User: The target is a MsgA family virulence protein from Morganellaceae, possibly just one domain: MVTIKVRFAGSMKGKLPMGTFDALRNEITKKLSPKYPDLNIDINWGPNADVSISGLGKNEKKTYIEETLEEIWNDGEWMPEMKETEEVEYFDK

The starting nanobody, numbered sequentially, is: DVQLVESGGGVVQPGGSLRLSCVASGYTSDLFLVGWYRQAPGKEREKVAHILGTSRTFYADSAKGRFTISRDESKNTVYLQMNSLRPEDTAAYYCRAIGALFREEYWGQGTLVTVSS

Predicted structure:
């Protein structure tokens, strides 16, 4: 079972649209399940931004997974919509 | 915001070495990816190496065994040590960073590497 752990620094709380963790999990699953159907994805806050990949077989390389994650990070189409004026302006209490 | 400034390019003979530096200014402790790309005249830009997260490195086939990427977080600096340089390594080399927030991509201005006898 391949496990992908993604951590966002706690300092970024309030900067990600609601539902980003669920959307990211769905996008990673969509792009990687054809090759890794038994994928475990653990997305949460942590002290630092980080990514770890475990559970690969001895003949498997992490390169495909890393390249896929980079594509996901640069692609915005999967992200939940954030209304740029309303959500930013109304977060003051 | 993050600004990336490359240095260390120059003219070197085949078989020589260069060390490129990319200094990030601004707040950069939360980067998802930092790396080096290159573009020769008339060619598409290609990835050379990257660091994903804190320590996960990648090298293009053309760089494996000759180039080493490293990061000094205390100096907000990423290095590319290039050894055994060949004429086909001649290109503009660009530092790239992807922030921990999505769609935060930064590029440096580039530093020119010329490998010729």
């Amino acid at each position: 079972m391949v496990t992908i752990k993604v951590r966002f620094a706690g300092s970024m709380k309030g900067k990600l649209p609601m539902g980003t963790f669920d959307a990211l999990r769905n996008e990673i699953t969509k792009k990687l399940s054809p090759k890794y159907p038994d994928l475990n994805i653990d997305i949460n806050w942590g002290p630092n931004a980080d990514v770890s990949i475990s559970g690969l077989g001895k003949n498997e390389k992490k390169t495909y997974i890393e390249e896929t994650l980079e594509e996901i990070w640069n692609d915005g189409e999967w992200m939940p919509e954030m209304k740029e004026t309303e959500e930013v302006e109304y977060f003051d209490k | 915001d993050v600004q990336l400034v490359e240095s260390g390019g120059g003219v070197v003979q085949p078989g020589g070495s260069l060390r490129l530096s990319c200094v990030a200014s601004g707040y950069t402790s939360d980067l998802f990816l930092v790396g080096w790309y290159r573009q020769a005249p008339g060619k598409e830009r290609e990835k050379v190496a990257h660091i994903l997260g804190t320590s996960r490195t990648f090298y293009a086939d053309s760089a494996k065994g000759r180039f080493t990427i490293s990061r000094d977080e205390s100096k907000n600096t990423v290095y590319l040590q290039m050894n055994s340089l060949r004429p086909e390594d001649t290109a503009a080399y660009y530092c790239r960073a992807i922030g921990a927030l999505f769609r935060e991509e930064y590029w440096g201005q580039g530093t020119l590497v010329t490998v010729s006898s």

Where is the site?

Advisor: It spans the target's strands around Phe8 and Val51, helices around Met12 and Trp73, and nearby loops. All structures and binding outcomes here are computed predictions, not measurements.

User: Round one changes the binder's serine 29 to asparagine, in CDR1. What happens?

Advisor: Ser29 has no dependable contacts, since the starting design has no reliable pose. The edit is predicted to boost binding and gives us the current lead. Asn29 hydrogen-bonds to target Ser11 and pairs backbones with Ala49, probably anchoring the loop.

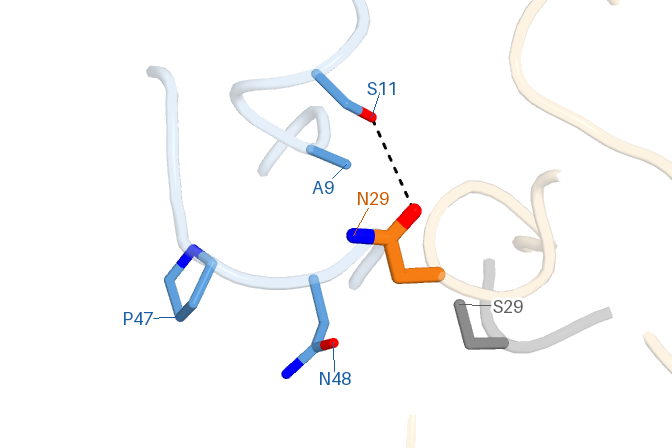
Serine 29 to asparagine near target Ser11 and Asn48, with the old side chain gray, the new orange and target residues blue. The close-ups each come from a single predicted structure, whose polar contacts are dashed; the text follows the consensus of the predictions, so the two can differ.

User: What about aspartate 30 to glutamate with leucine 101 to tyrosine?

Advisor: Asp30 rests on target Met12, while Leu101 in CDR3 grazes Met12, Lys15, Leu16 and Met79. The pair is predicted to boost binding greatly, and both edits stay. Glu30 keeps that contact; Tyr101 lies against target Pro17, Met79 and Met82, hydrogen-bonding to Met82's backbone. The ring plausibly suits this greasy patch, though neither edit is tested alone.

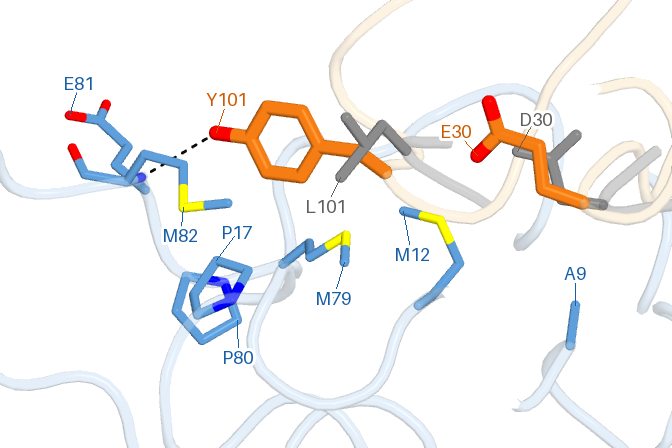
Aspartate 30 to glutamate and leucine 101 to tyrosine, near target Met12, Pro17 and Met82.

User: Glutamate 30 to serine with arginine 103 to valine?

Advisor: Glu30 touches target Met12. Arg103 forms salt bridges with target Glu77 and Glu81 and hydrogen-bonds to the backbone of Glu77 and Met79. Together the edits are predicted to diminish binding sharply, leaving no reliable pose. Losing a positive charge beside acidic residues may contribute.

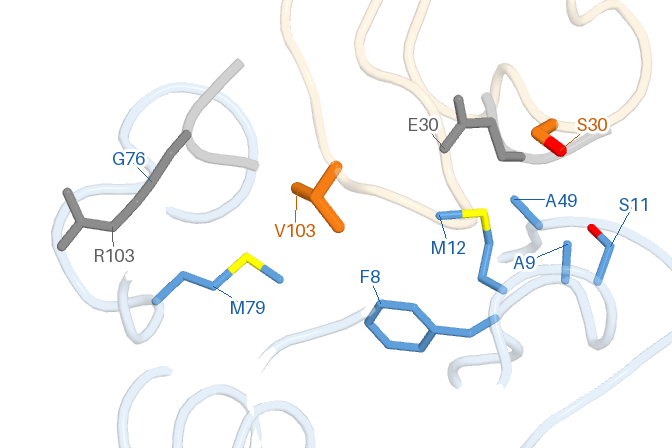
Glutamate 30 to serine and arginine 103 to valine, overlaid on the earlier pose near target Met12 and Met79.

User: Glutamate 30 to histidine with phenylalanine 102 to leucine?

Advisor: Glu30 meets target Met12, and Phe102 nestles among Phe8, Trp73, Trp78 and Met79. Predicted binding is greatly diminished. His30 keeps its contact, but Leu102 only brushes target Gly76 and Met79, so lost aromatic packing is the likelier cause.

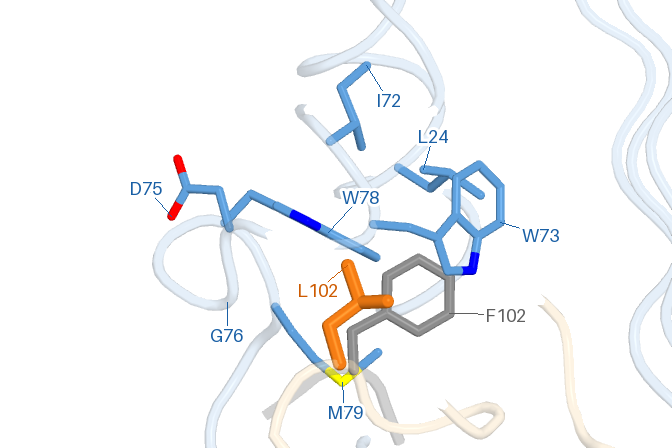
Phenylalanine 102 to leucine near target Trp73, Trp78 and Met79.

User: Phenylalanine 32 to leucine?

Advisor: Phe32 sits against target Val6, Arg7, Phe8, Ala49, Asp50, Val51 and Trp73. This single edit is predicted to diminish binding steeply. The pose shifts and Leu32 retains only Asp50, Val51 and Trp73, apparently underfilling the pocket.

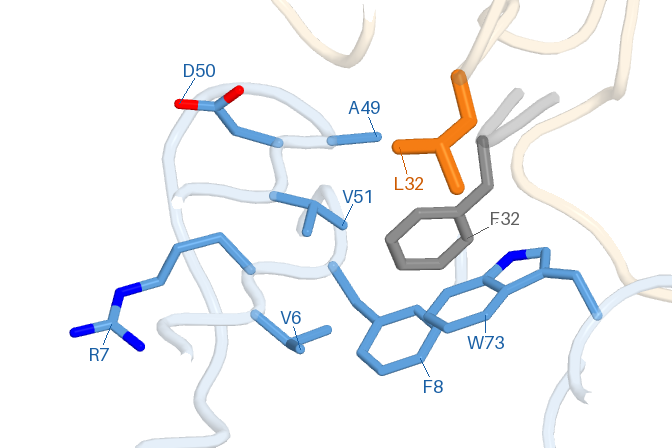
Phenylalanine 32 to leucine near target Phe8, Val51 and Trp73.

User: Phenylalanine 32 to isoleucine with tyrosine 101 to asparagine?

Advisor: Phe32 fills that pocket, and Tyr101 covers target Pro17, Met79 and Met82. The combination is predicted to diminish binding severely. No dependable pose remains, perhaps because two packing rings disappear together.

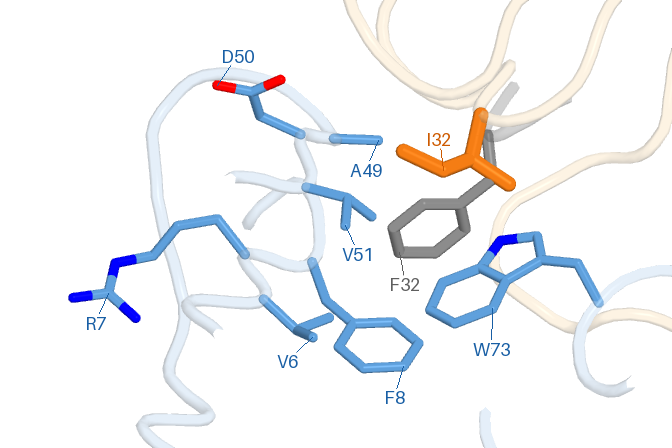
Phenylalanine 32 to isoleucine near target Val6, Phe8 and Trp73.

User: Glycine 99 to serine?

Advisor: Gly99 has no steady target contact. Serine is predicted to diminish binding markedly, and the pose becomes uncertain. Contacts don't explain this; CDR3 may need a backbone shape that glycine adopts more easily.

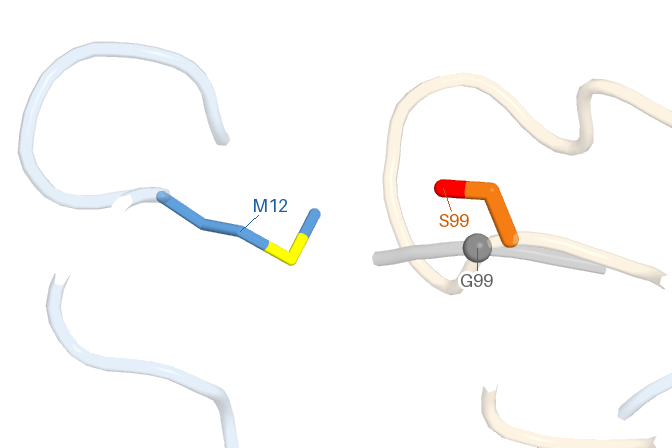
Glycine 99 to serine near target Met12.

User: Leucine 31 to valine with arginine 56 to serine?

Advisor: Leu31 skims target Ala49. Arg56, in CDR2, touches target Ser52 and Ile53 and forms a salt bridge with Glu66, but sits near positively charged Lys62. These edits are predicted to boost binding, and both join the current lead. Val31 still skims Ala49, while Ser56 touches and hydrogen-bonds to Glu66. Relieved charge repulsion could explain the gain, though valine may contribute.

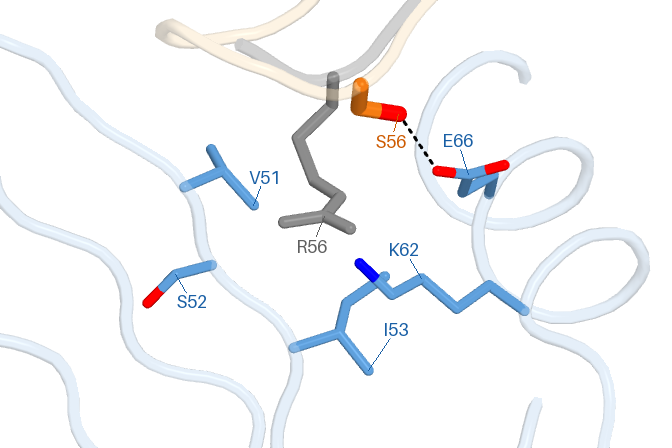
Arginine 56 to serine near target Lys62 and Glu66.

User: And glycine 99 to serine on this lead?

Advisor: Gly99 still lacks a steady partner, and the edit is predicted to diminish binding. Ser99 finds no partner either, while the binder's Tyr101 leaves target Pro17 and Met79 for Met12 and Lys15. That suggests an indirect disturbance of the loop.

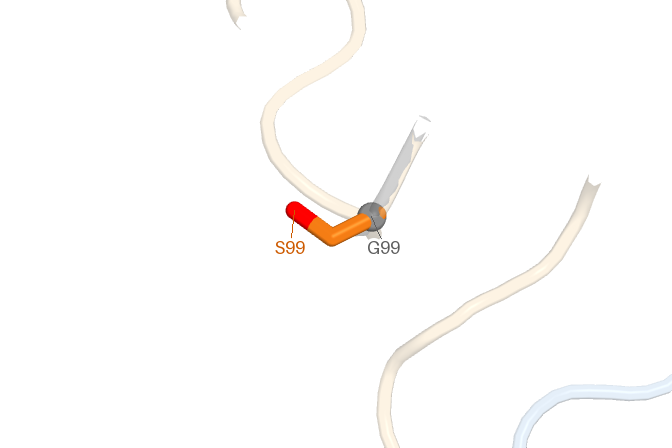
Glycine 99 to serine, with no target residue close enough to draw.

User: Threonine 54 to serine with arginine 103 to glycine?

Advisor: Thr54 touches and hydrogen-bonds to target Asp50. Arg103 holds the backbone of target Glu77 and Met79 and pairs with Glu81's charge. Binding is predicted to diminish. Ser54 keeps the hydrogen bonds but not the packing, and Gly103 pairs backbones with target Trp73. The pose shifts, breaking the binder's Asn29 contacts with target residues 47 to 49, plausibly because the arginine tether is gone.

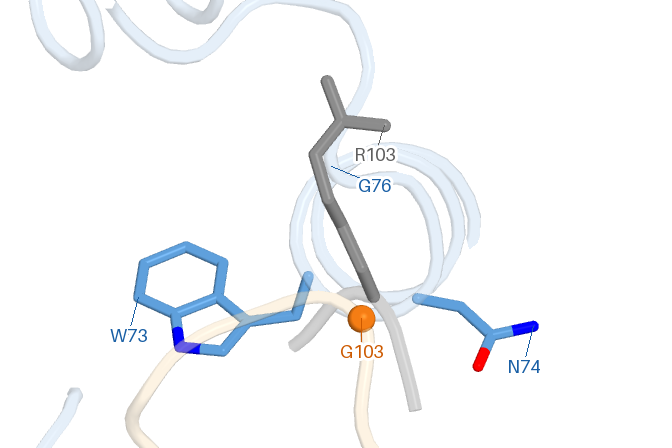
Arginine 103 to glycine near target Trp73 and Gly76, with the old binder overlaid on the new pose.

User: Glycine 99 to serine with arginine 103 to glycine?

Advisor: Gly99 has no regular contact, whereas Arg103 grips the target's Glu77 to Glu81 loop. This pairing is predicted to diminish binding heavily. Ser99 grazes target Trp73, Gly103 bonds to its backbone, and the binder shifts, again loosening Asn29. A disturbed loop may compound the lost tether.

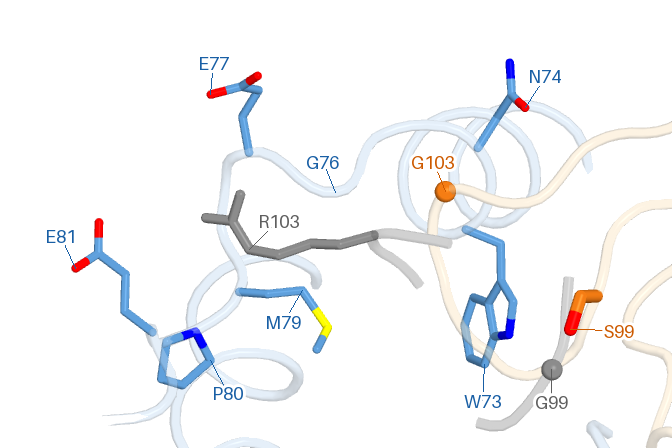
Glycine 99 to serine and arginine 103 to glycine, near target Trp73, Glu77 and Glu81.

User: Phenylalanine 32 to tyrosine?

Advisor: Phe32 occupies the pocket between the target's strands and Trp73. Adding a hydroxyl is predicted to diminish binding greatly. Tyr32 keeps target Phe8, Ala49, Val51 and Trp73 but loses Val6, Arg7 and Asp50. The pocket probably accommodates extra length and polarity poorly.

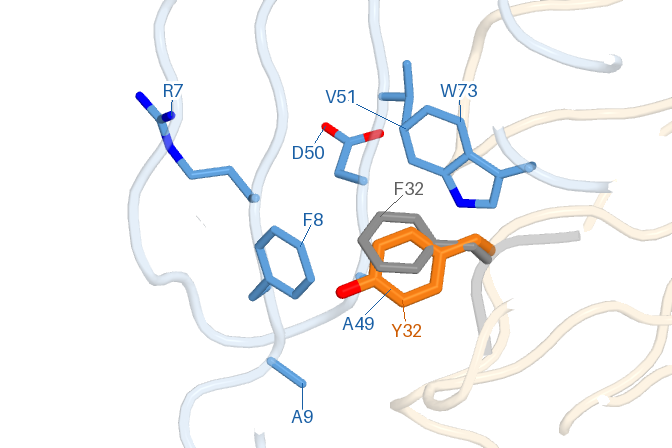
Phenylalanine 32 to tyrosine near target Phe8, Val51 and Trp73.

User: Phenylalanine 32 to leucine with arginine 103 to glycine?

Advisor: Phe32 fills its pocket and Arg103 holds the target's acidic loop. With both replaced, predicted binding diminishes sharply. In a shifted pose, Leu32 reaches only target Val51 and Trp73, and Gly103 bonds to Trp73's backbone. The leucine edit is costly even alone, so it could account for much of this.

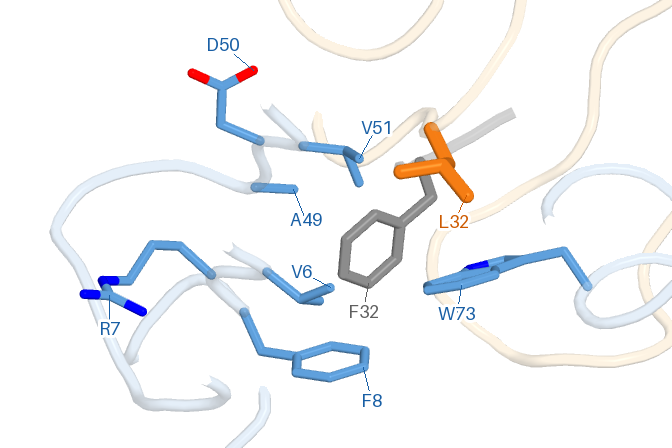
Phenylalanine 32 to leucine near target Val6, Val51 and Trp73.

User: Valine 31 to tyrosine with tyrosine 101 to phenylalanine?

Advisor: Val31 brushes target Ala49, and Tyr101 lies on Pro17, Met79 and Met82, bonding to Met82's backbone. The prediction is greatly diminished binding. Tyr31 still only brushes Ala49, while Phe101 moves to target Met12, Lys15 and Leu16. The hydroxyl may hold the ring in place, although the bulkier residue 31 could also matter.

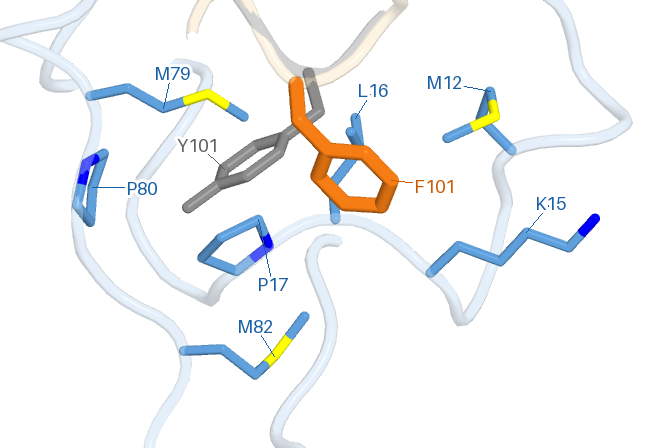
Tyrosine 101 to phenylalanine near target Met12, Leu16 and Met82.

User: Leucine 52 to aspartate with threonine 57 to serine?

Advisor: Leu52 presses against target Val51, Leu69 and Trp73; Thr57 hardly reaches Glu66. These edits are predicted to diminish binding drastically, and no reliable pose emerges. Placing a charge on that hydrophobic patch is the likelier problem.

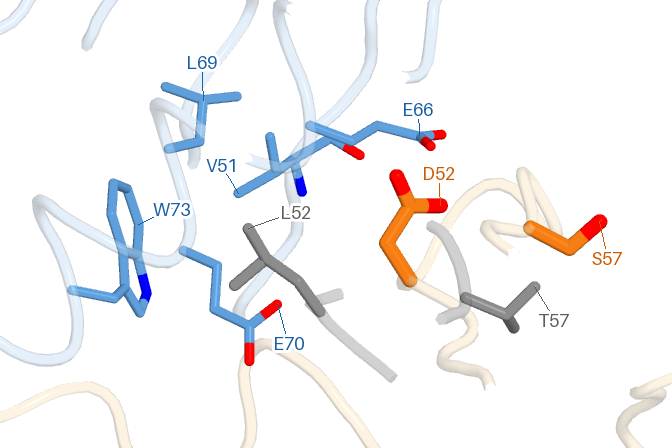
Leucine 52 to aspartate and threonine 57 to serine, near target Val51, Glu66 and Leu69.

User: Asparagine 29 to serine with leucine 52 to asparagine?

Advisor: Asn29 touches target Ala9 and Asn48 and hydrogen-bonds to Ser11 and the backbone of Pro47 and Ala49. Leu52 covers the hydrophobic patch. Binding is predicted to diminish severely, with no dependable pose. Undoing the first round and making residue 52 polar could each contribute.

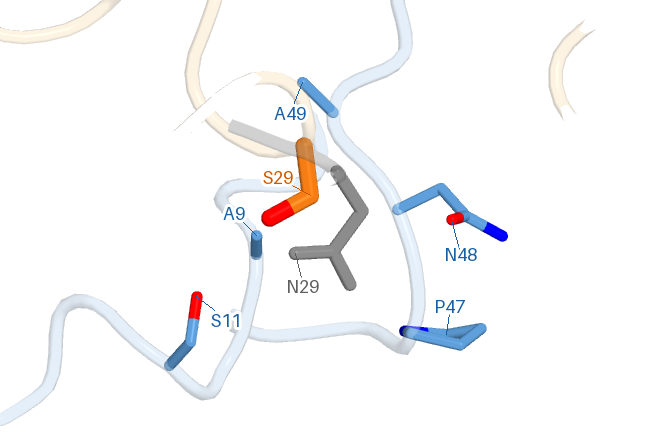
Asparagine 29 to serine, overlaid on the earlier pose near target Ser11, Pro47 and Ala49.

User: Which design comes out best?

Advisor: The round eight design, carrying Asn29, Glu30, Val31, Ser56 and Tyr101. It is predicted to bind far better than the start, with a confidently modelled interface: DVQLVESGGGVVQPGGSLRLSCVASGYTNEVFLVGWYRQAPGKEREKVAHILGTSSTFYADSAKGRFTISRDESKNTVYLQMNSLRPEDTAAYYCRAIGAYFREEYWGQGTLVTVSS

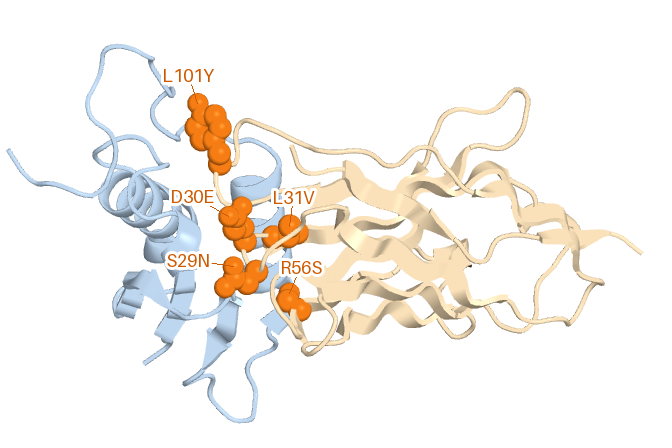
The final complex, with the target pale blue, the binder pale orange and side chains that differ from the start as orange spheres.

User: What does this target want from a binder?

Advisor: The predictions favor a hydrophobic core around target Trp73, supplied by the binder's Phe32, Leu52 and Phe102. They also favor Tyr101, with its ring on the target's methionines and its hydroxyl available for hydrogen bonding.

Around that core, they favor Asn29 bonding to target Ser11, a positive Arg103 facing the acidic loop, and a small polar Ser56 beside target Glu66. The evidence is cleanest for Asn29, Phe32 and Gly99; the other preferences rest on paired edits.

The changes to avoid, going by the predictions, are a smaller or hydroxylated side chain at binder position 32, polar residues at 52, losing the ring at 102, the hydroxyl at 101 or the arginine at 103, and replacing Gly99 with serine, even though that glycine makes no steady contact.